Designing a minibinder against a MerR family regulator: a worked example

The target is a MerR family transcriptional regulator from Clostridium, and the binder is a 90-residue minibinder built of three helices. The two chains are numbered separately, each from its first residue.

Target sequence: KELGMSLDEIKEIIQNPNFEKIGDSSSKEAKALAELHKKWLCIYWDKYSKEAHVGVAQMYVYDERFKEYYDKHGDGLAEFLRDAIVEYTRDR

Starting binder sequence: SLSLIKSIVKILSSILSAGIEEGSEESLKEAEKVFKILKKIFISLEEEEEEEEEEEEEEEELEDYVFQIYPILYGFGYMIIEKKKKLKKQ

The structures and outcomes below are computed, not measured: they are what a structure prediction model expects, and real binding may differ.

The first variant carried three edits on the binder's third helix: F67H, Q68S and M79L. In simulations of the complex with the target, it bound less favorably than the starting design, which therefore remained the working design. Phe67 had packed against the target's Arg65, Phe66 and Tyr69; His67 kept the two aromatic residues but lost Arg65. Ser68 still touched the target's Trp40, as Gln68 had. Leu79 held Trp45 and Ala52 but gave up Ser49, which Met79 had also reached. A likely reason is that the smaller, more polar histidine filled the aromatic patch less well than phenylalanine, though the three edits were not separated.

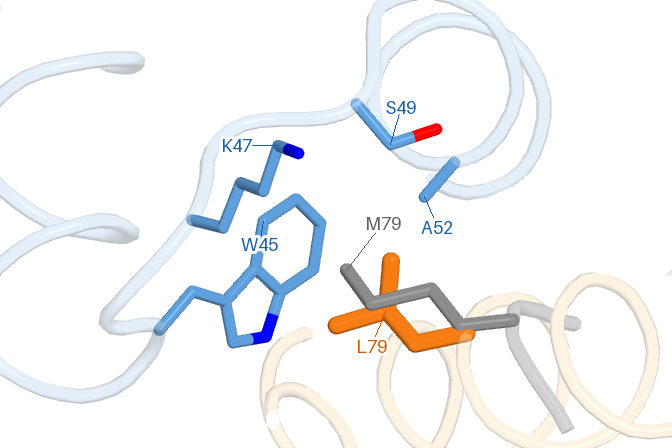
Close-up of M79L, with the old side chain in gray, the new one in orange and the target's Trp45, Lys47, Ser49 and Ala52 in blue. Dashes in these pictures mark polar contacts in a single prediction; the text counts only contacts that most of the models share.

The next variant combined S17R on the first helix, E49W on the second and F67Y on the third. For this combination, predicted binding to the target was far lower, and the working design was kept. In that design, the side chain of Ser17 hydrogen-bonded to the backbone of the target's Tyr44 and Asp46, while Glu49 formed a salt bridge with the target's Arg65. The variant was not placed reliably on the target, so its new contacts cannot be read. Arginine is much bulkier than serine, and tryptophan cannot replace glutamate's charge; either change may have contributed. The part played by Tyr67 stayed hidden behind them.

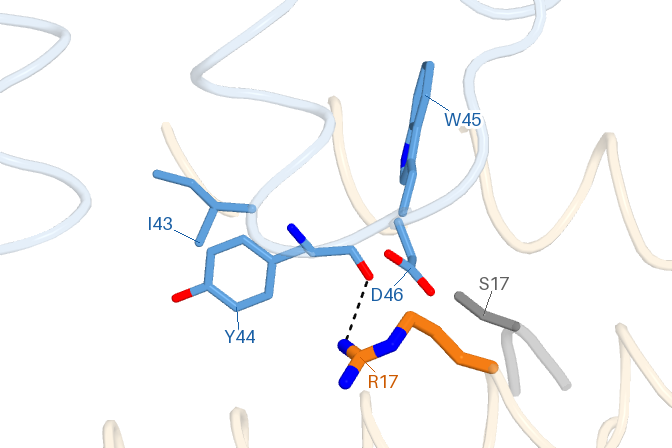
Close-up of S17R, with the target's Ile43, Tyr44, Trp45 and Asp46.

K10R on the first helix was then tried with Y70M and F76H on the third. The flag on this variant was a possible affinity loss, of plain size, and the working design did not change. Lys10 had packed against the target's Ile43 and Tyr44, and Arg10 made only marginal contact with them. Tyr70 had covered the target's Met59 and Phe66, whereas Met70 kept only Phe66. His76 stayed against the target's Trp45, where Phe76 had been. The binder's Glu63 picked up contacts with the target's Tyr69 and Lys72, but these did not rescue the prediction. The loss of an aromatic ring at position 70 is one plausible cause among the three edits.

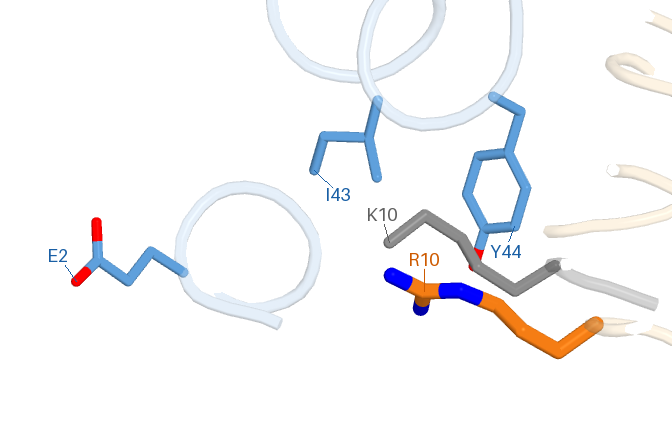
Close-up of K10R, with the target's Glu2, Ile43 and Tyr44.

Two edits made up the following variant, E49W on the second helix and P71L on the third. Per the model, binding moved sharply downward relative to the working design, which was retained. Glu49 had paired with the target's Arg65, and Pro71 had packed against the target's Met59, Tyr60 and Phe66. Again the variant had no dependable placement, so nothing can be said about what Trp49 or Leu71 touched. Losing the negative charge opposite Arg65 may have hurt, but leucine's bulkier, more flexible side chain in place of proline could equally be responsible.

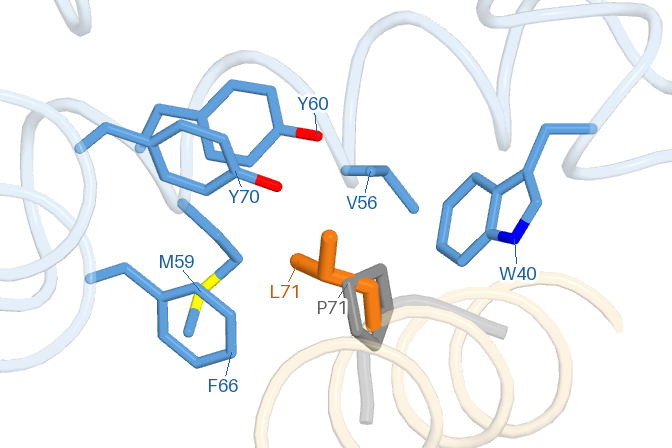
Close-up of P71L, with the target's Trp40, Val56, Met59, Tyr60, Phe66 and Tyr70.

Y78D and M79E changed two neighboring residues near the end of the interface on the third helix. Following these edits, the complex with the target was predicted to be far less stable, and the working design stood. Tyr78 had packed against the target's Glu51 and Ala52, and Met79 against Trp45, Ser49 and Ala52. With both replaced by acids, the model could no longer settle on a trustworthy pose. The likely problem is charge: two negative side chains were put where nonpolar surface had been covered, and one of them faced the target's own Glu51.

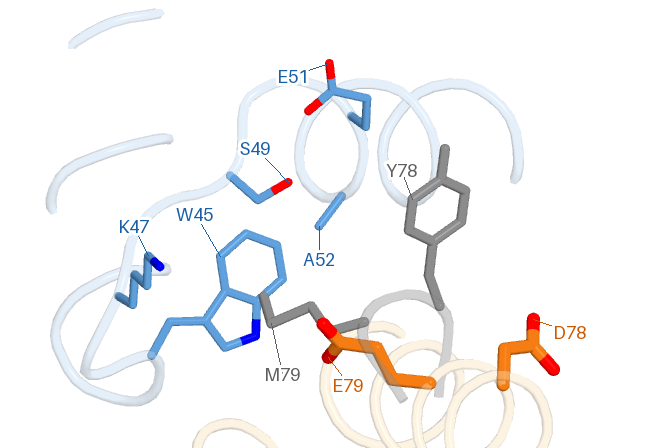
Close-up of Y78D and M79E, with the target's Trp45, Lys47, Ser49, Glu51 and Ala52.

The next variant joined E49Y on the second helix to Q68G and F76I on the third. In simulations of the complex with the target, it bound far less favorably than the working design, which was carried forward. Tyr49 made no lasting contact with the target, so the salt bridge from Glu49 to the target's Arg65 was gone. Gly68 only grazed the target's Leu3, Leu7 and Trp40, where Gln68 had packed firmly on Trp40. Ile76 still covered the target's Trp45. Elsewhere, Ser17 lost its hydrogen bond to the backbone of Tyr44, and Ile69 lost its packing on that residue. Glycine has no side chain to fill the space beside Trp40, which probably contributed, as may the lost charge pair.

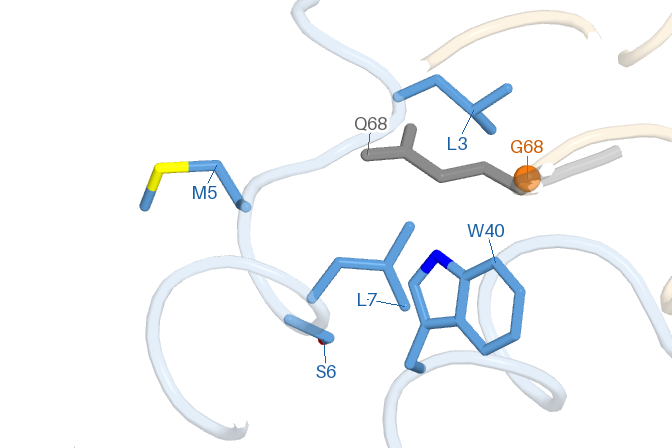
Close-up of Q68G, with the target's Leu3, Met5, Ser6, Leu7 and Trp40.

E63I and I72V, both on the third helix, came next. For this pair, predicted binding to the target was higher, so the variant became the new working design. Residue 63 had no steady contact with the target before or after the edit. Ile72 had packed against the target's Trp40 and Tyr44, and its backbone had hydrogen-bonded to Trp45. Val72 kept Tyr44 and the backbone hydrogen bond but let go of Trp40. The contacts therefore show no clear source for the gain. What they do suggest is that the slightly smaller valine was tolerated at this buried position; the two edits were not tested apart.

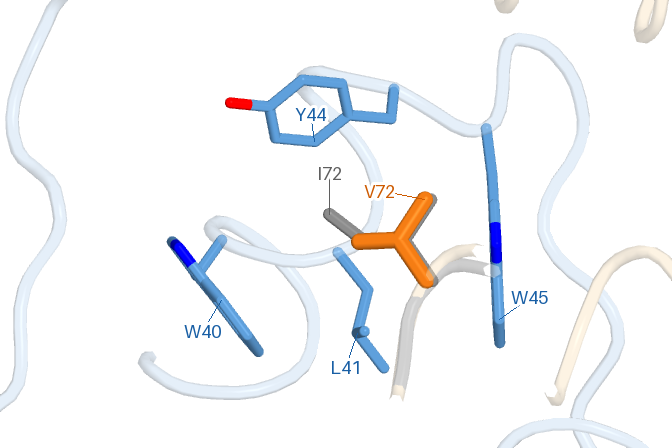
Close-up of I72V, with the target's Trp40, Leu41, Tyr44 and Trp45.

Starting from that design, another variant brought together K6A and K10E on the first helix and D64E on the third. The flag here was a possible affinity loss, again of plain size, and the working design was unchanged. Lys6 had packed against the target's Glu2, and Ala6 touched nothing steadily. Glu10 packed on the target's Tyr44, which Lys10 had only brushed. Glu64 kept the hydrogen bond that Asp64 made to the target's Tyr69 and added a salt bridge with Lys11. Since two of the three positions appeared to gain contacts, the listed contacts do not properly explain the decline.

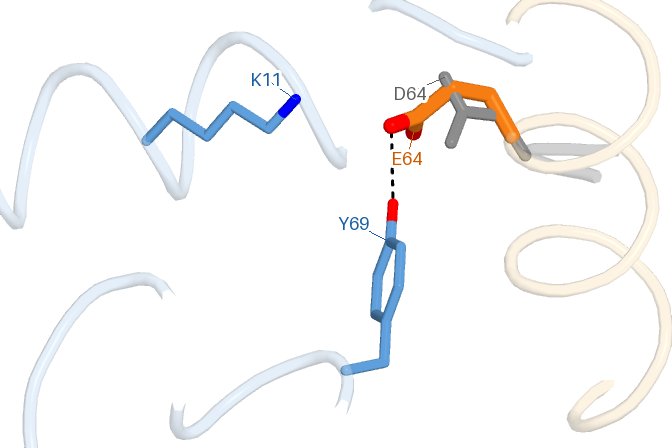
Close-up of D64E, with the target's Lys11 and Tyr69.

F67V and Y78K, both on the third helix, were tried together. Per the model, binding after these edits moved downward relative to the working design, which was kept. Val67 still met the target's Phe66 and Tyr69 but no longer reached Arg65, which Phe67 had covered. Lys78 held on to the target's Ala52 and lost Glu51. Both edits removed an aromatic ring, and the smaller contact area that followed is a reasonable explanation, although the share of each edit is unknown.

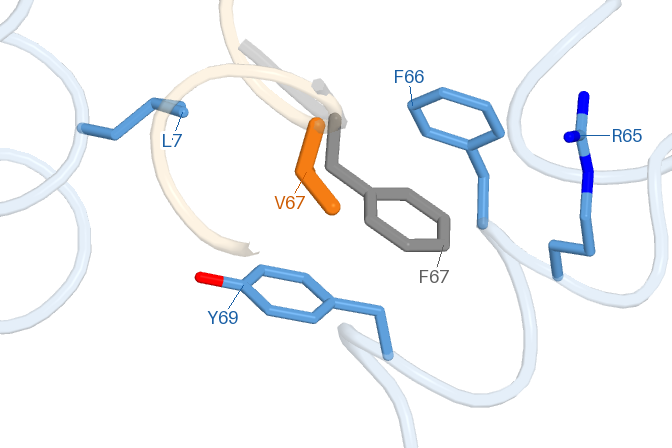
Close-up of F67V, with the target's Leu7, Arg65, Phe66 and Tyr69.

Two first-helix edits followed, K6R and V9I. After them, the complex with the target was predicted to be about equally stable, and the working design was not replaced. Arg6 packed on the target's Leu3 instead of Glu2, where Lys6 had been. Ile9 packed properly on the target's Tyr44, which Val9 had barely met. Meanwhile, the binder's Glu21 lost its contact with the target's Lys47. Gains and losses may simply have balanced, as both edits preserved the general character of the side chain: positive at 6, nonpolar at 9.

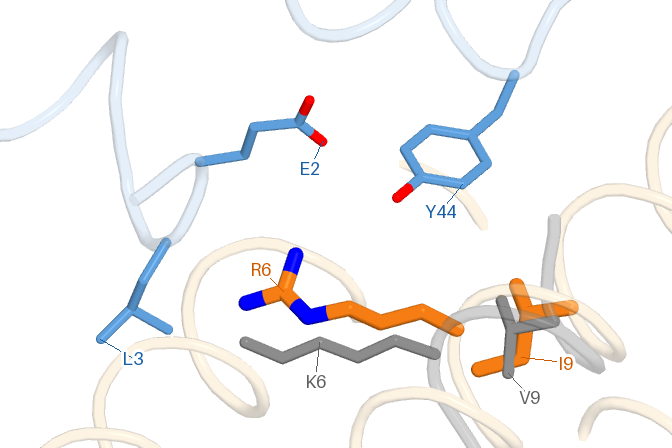
Close-up of K6R and V9I, with the target's Glu2, Leu3 and Tyr44.

E21D on the first helix was paired with G75L on the third. In simulations of the complex with the target, this variant bound far less favorably than the working design, which stayed in place. Asp21 only skimmed the target's Trp45 and Lys47, whereas Glu21 had packed on Lys47. Leu75 gained packing on the target's Trp45, Ala52 and Val56, but the backbone hydrogen bond from Val72 to Trp45 disappeared, as did Gln68's contact with Trp40 and Ser17's with Asp46. The extra bulk of leucine where glycine had been probably disturbed the close fit around it, so that new contacts came at the expense of older ones.

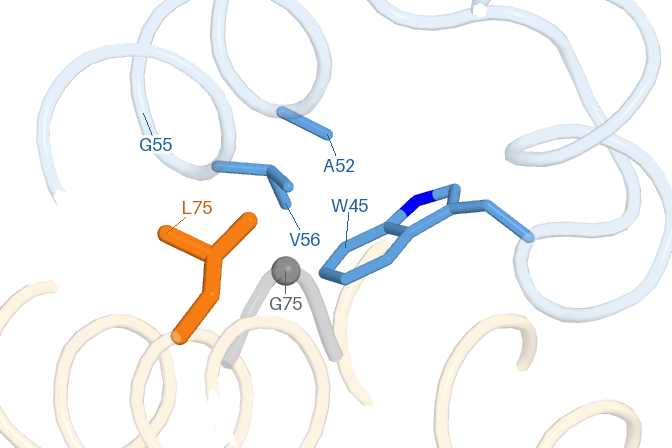
Close-up of G75L, with the target's Trp45, Ala52, Gly55 and Val56.

E21Q on the first helix was then combined with Y70F and F76K on the third. For this variant, predicted binding to the target was far lower, and the working design was retained. Gln21 lost touch with the target's Lys47. Phe70 kept both of Tyr70's partners, the target's Met59 and Phe66, and Lys76 still lay against Trp45. Ser17, however, lost its hydrogen bonds to the backbone of Tyr44 and Asp46. Placing a charged lysine against Trp45 in place of an aromatic ring may have been costly, but the three edits cannot be told apart.

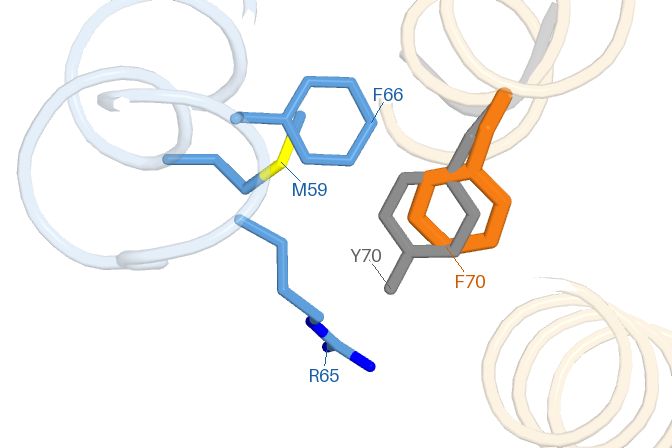
Close-up of Y70F, with the target's Met59, Arg65 and Phe66.

Y65M, V72P and F76Y formed the next third-helix variant. The flag was a possible affinity loss, and a large one, so the working design was again left as it was. Met65 lost the faint contacts Tyr65 had made with the target's Glu2 and Tyr44. Pro72 packed on Trp40, Leu41 and Tyr44 and kept the backbone hydrogen bond to Trp45. Tyr76 packed on Tyr44 and Trp45 and hydrogen-bonded to the backbone of Tyr44. On paper this interface looked richer, apart from Ile69 losing Tyr44, so the contacts do not account for the result. Proline can strain a helix, which is one possible hidden cost.

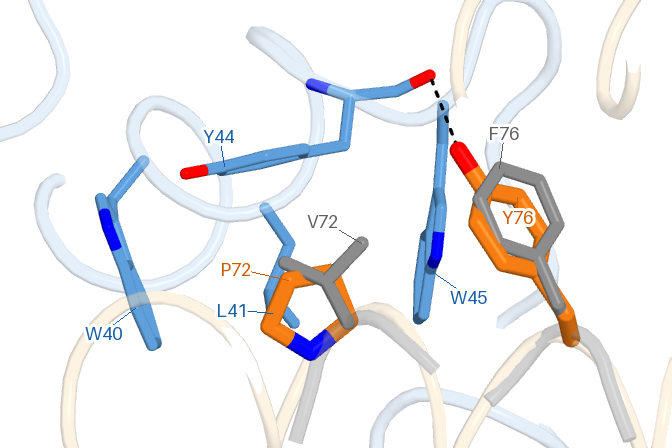
Close-up of V72P and F76Y, with the target's Trp40, Leu41, Tyr44 and Trp45.

Three adjacent or nearby third-helix residues changed in the variant with Y70M, P71D and F76R. Per the model, binding moved sharply downward relative to the working design, which was kept. Tyr70 and Pro71 had together covered the target's Met59, Tyr60 and Phe66, and Phe76 had covered Trp45. No reliable pose emerged for the variant, so its contacts are unknown. Two charged side chains had entered a largely nonpolar surface, and the cost of burying them is the likeliest reason.

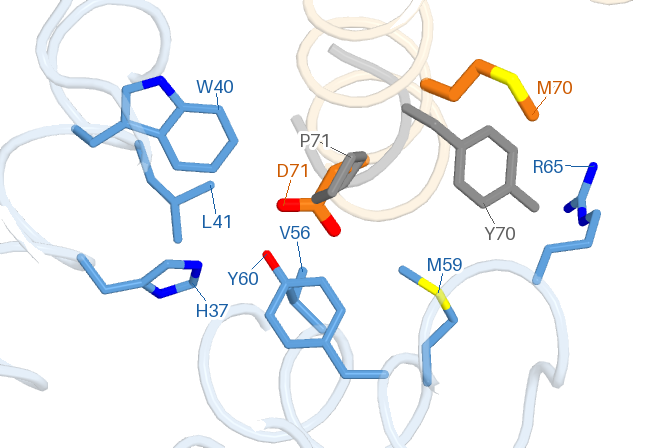
Close-up of Y70M and P71D, with the variant laid onto the earlier design's pose and the target's His37, Trp40, Leu41, Val56, Met59, Tyr60 and Arg65 drawn.

E30R on the second helix was joined by F67Y and K86E on the third. Following these edits, the complex with the target was predicted to be more stable, and the variant became the new working design. Residues 30 and 86 had no steady contact with the target before or after. Tyr67 packed on Arg65, Phe66 and Tyr69, just as Phe67 had, and Val72 gained a contact with the target's Leu41. Tyrosine keeps the aromatic ring and adds a polar hydroxyl, which may suit a patch that mixes aromatic and charged residues. Still, the two distant edits could have contributed by other routes.

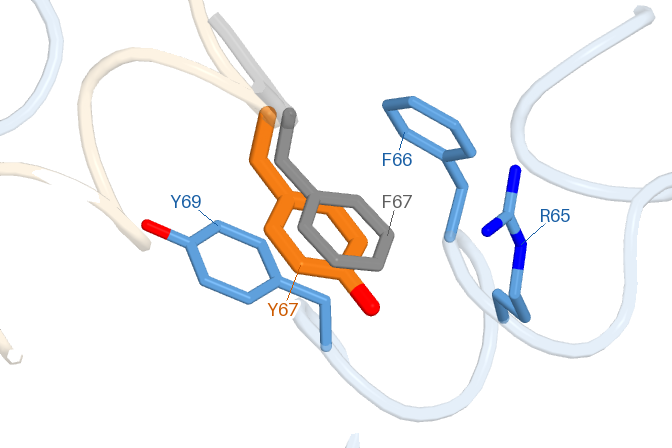
Close-up of F67Y, with the target's Arg65, Phe66 and Tyr69.

The last variant carried Y74L and K83Q, both on the third helix. In simulations of the complex with the target, it bound about as favorably as the working design, which was not replaced. Leu74 kept the target's Val56 and Met59 but lost Gly55, which Tyr74 had also covered. Residue 83 touched nothing steadily in either form. Leucine is still large and nonpolar, which may be why the swap was tolerated.

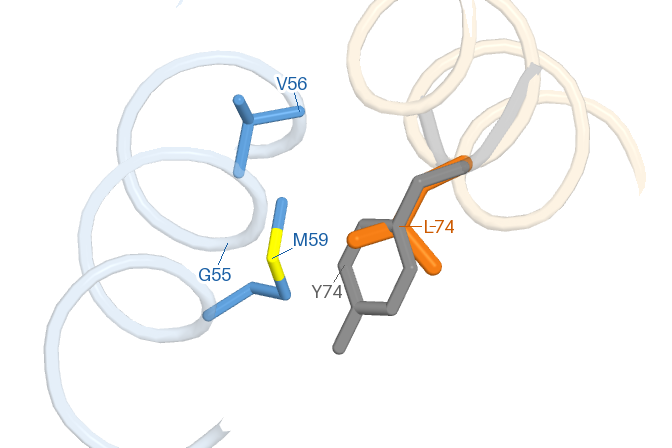
Close-up of Y74L, with the target's Gly55, Val56 and Met59.

The best design overall was therefore the one with E63I, I72V, E30R, F67Y and K86E, predicted to bind better than the starting design.

Final binder sequence: SLSLIKSIVKILSSILSAGIEEGSEESLKRAEKVFKILKKIFISLEEEEEEEEEEEEEEEELIDYVYQIYPVLYGFGYMIIEKKKELKKQ

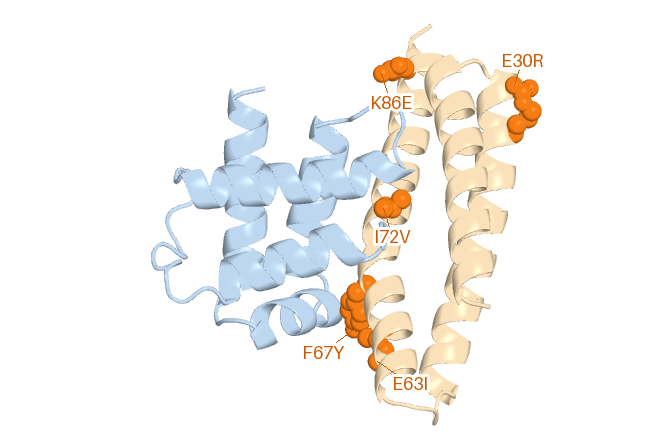
The whole final complex, with the target in pale blue, the binder in pale orange and the side chains that differ from the start shown as orange spheres.

For this target, the predictions favor a binder whose third helix covers a largely nonpolar surface with well-fitted, mostly uncharged side chains. At position 67, facing the target's Arg65, Phe66 and Tyr69, they favor an aromatic residue: tyrosine appeared in the best design, while the variants with histidine and valine fell short. Tyr70 and Pro71, over Met59 and Phe66, are best left alone, since every variant that changed either one did worse, though always with other edits present. Position 74 accepts tyrosine or leucine. Position 72 suits valine, with its backbone hydrogen bond to Trp45, and Gly75 is probably best kept small.

Near Trp45 and Ala52, the predictions favor keeping Phe76, Tyr78 and Met79, and they warn most clearly against acids at 78 and 79. Gln68 seems worth keeping beside Trp40. On the first helix, Ser17 offers a small polar side chain that hydrogen-bonds to the backbone of Tyr44 and Asp46, and position 9 needs a nonpolar residue against Tyr44. Negative charge also has a place: Glu46 pairs with Arg65, and Asp64 with Lys11 and Tyr69 in the final design. Glu49 no longer contacts Arg65 steadily there, yet aromatic replacements at 49 appeared only in variants that did far worse, so they are best avoided. Because nearly all these edits were tested in combination, each lesson is a guide to the next experiment, not a settled rule.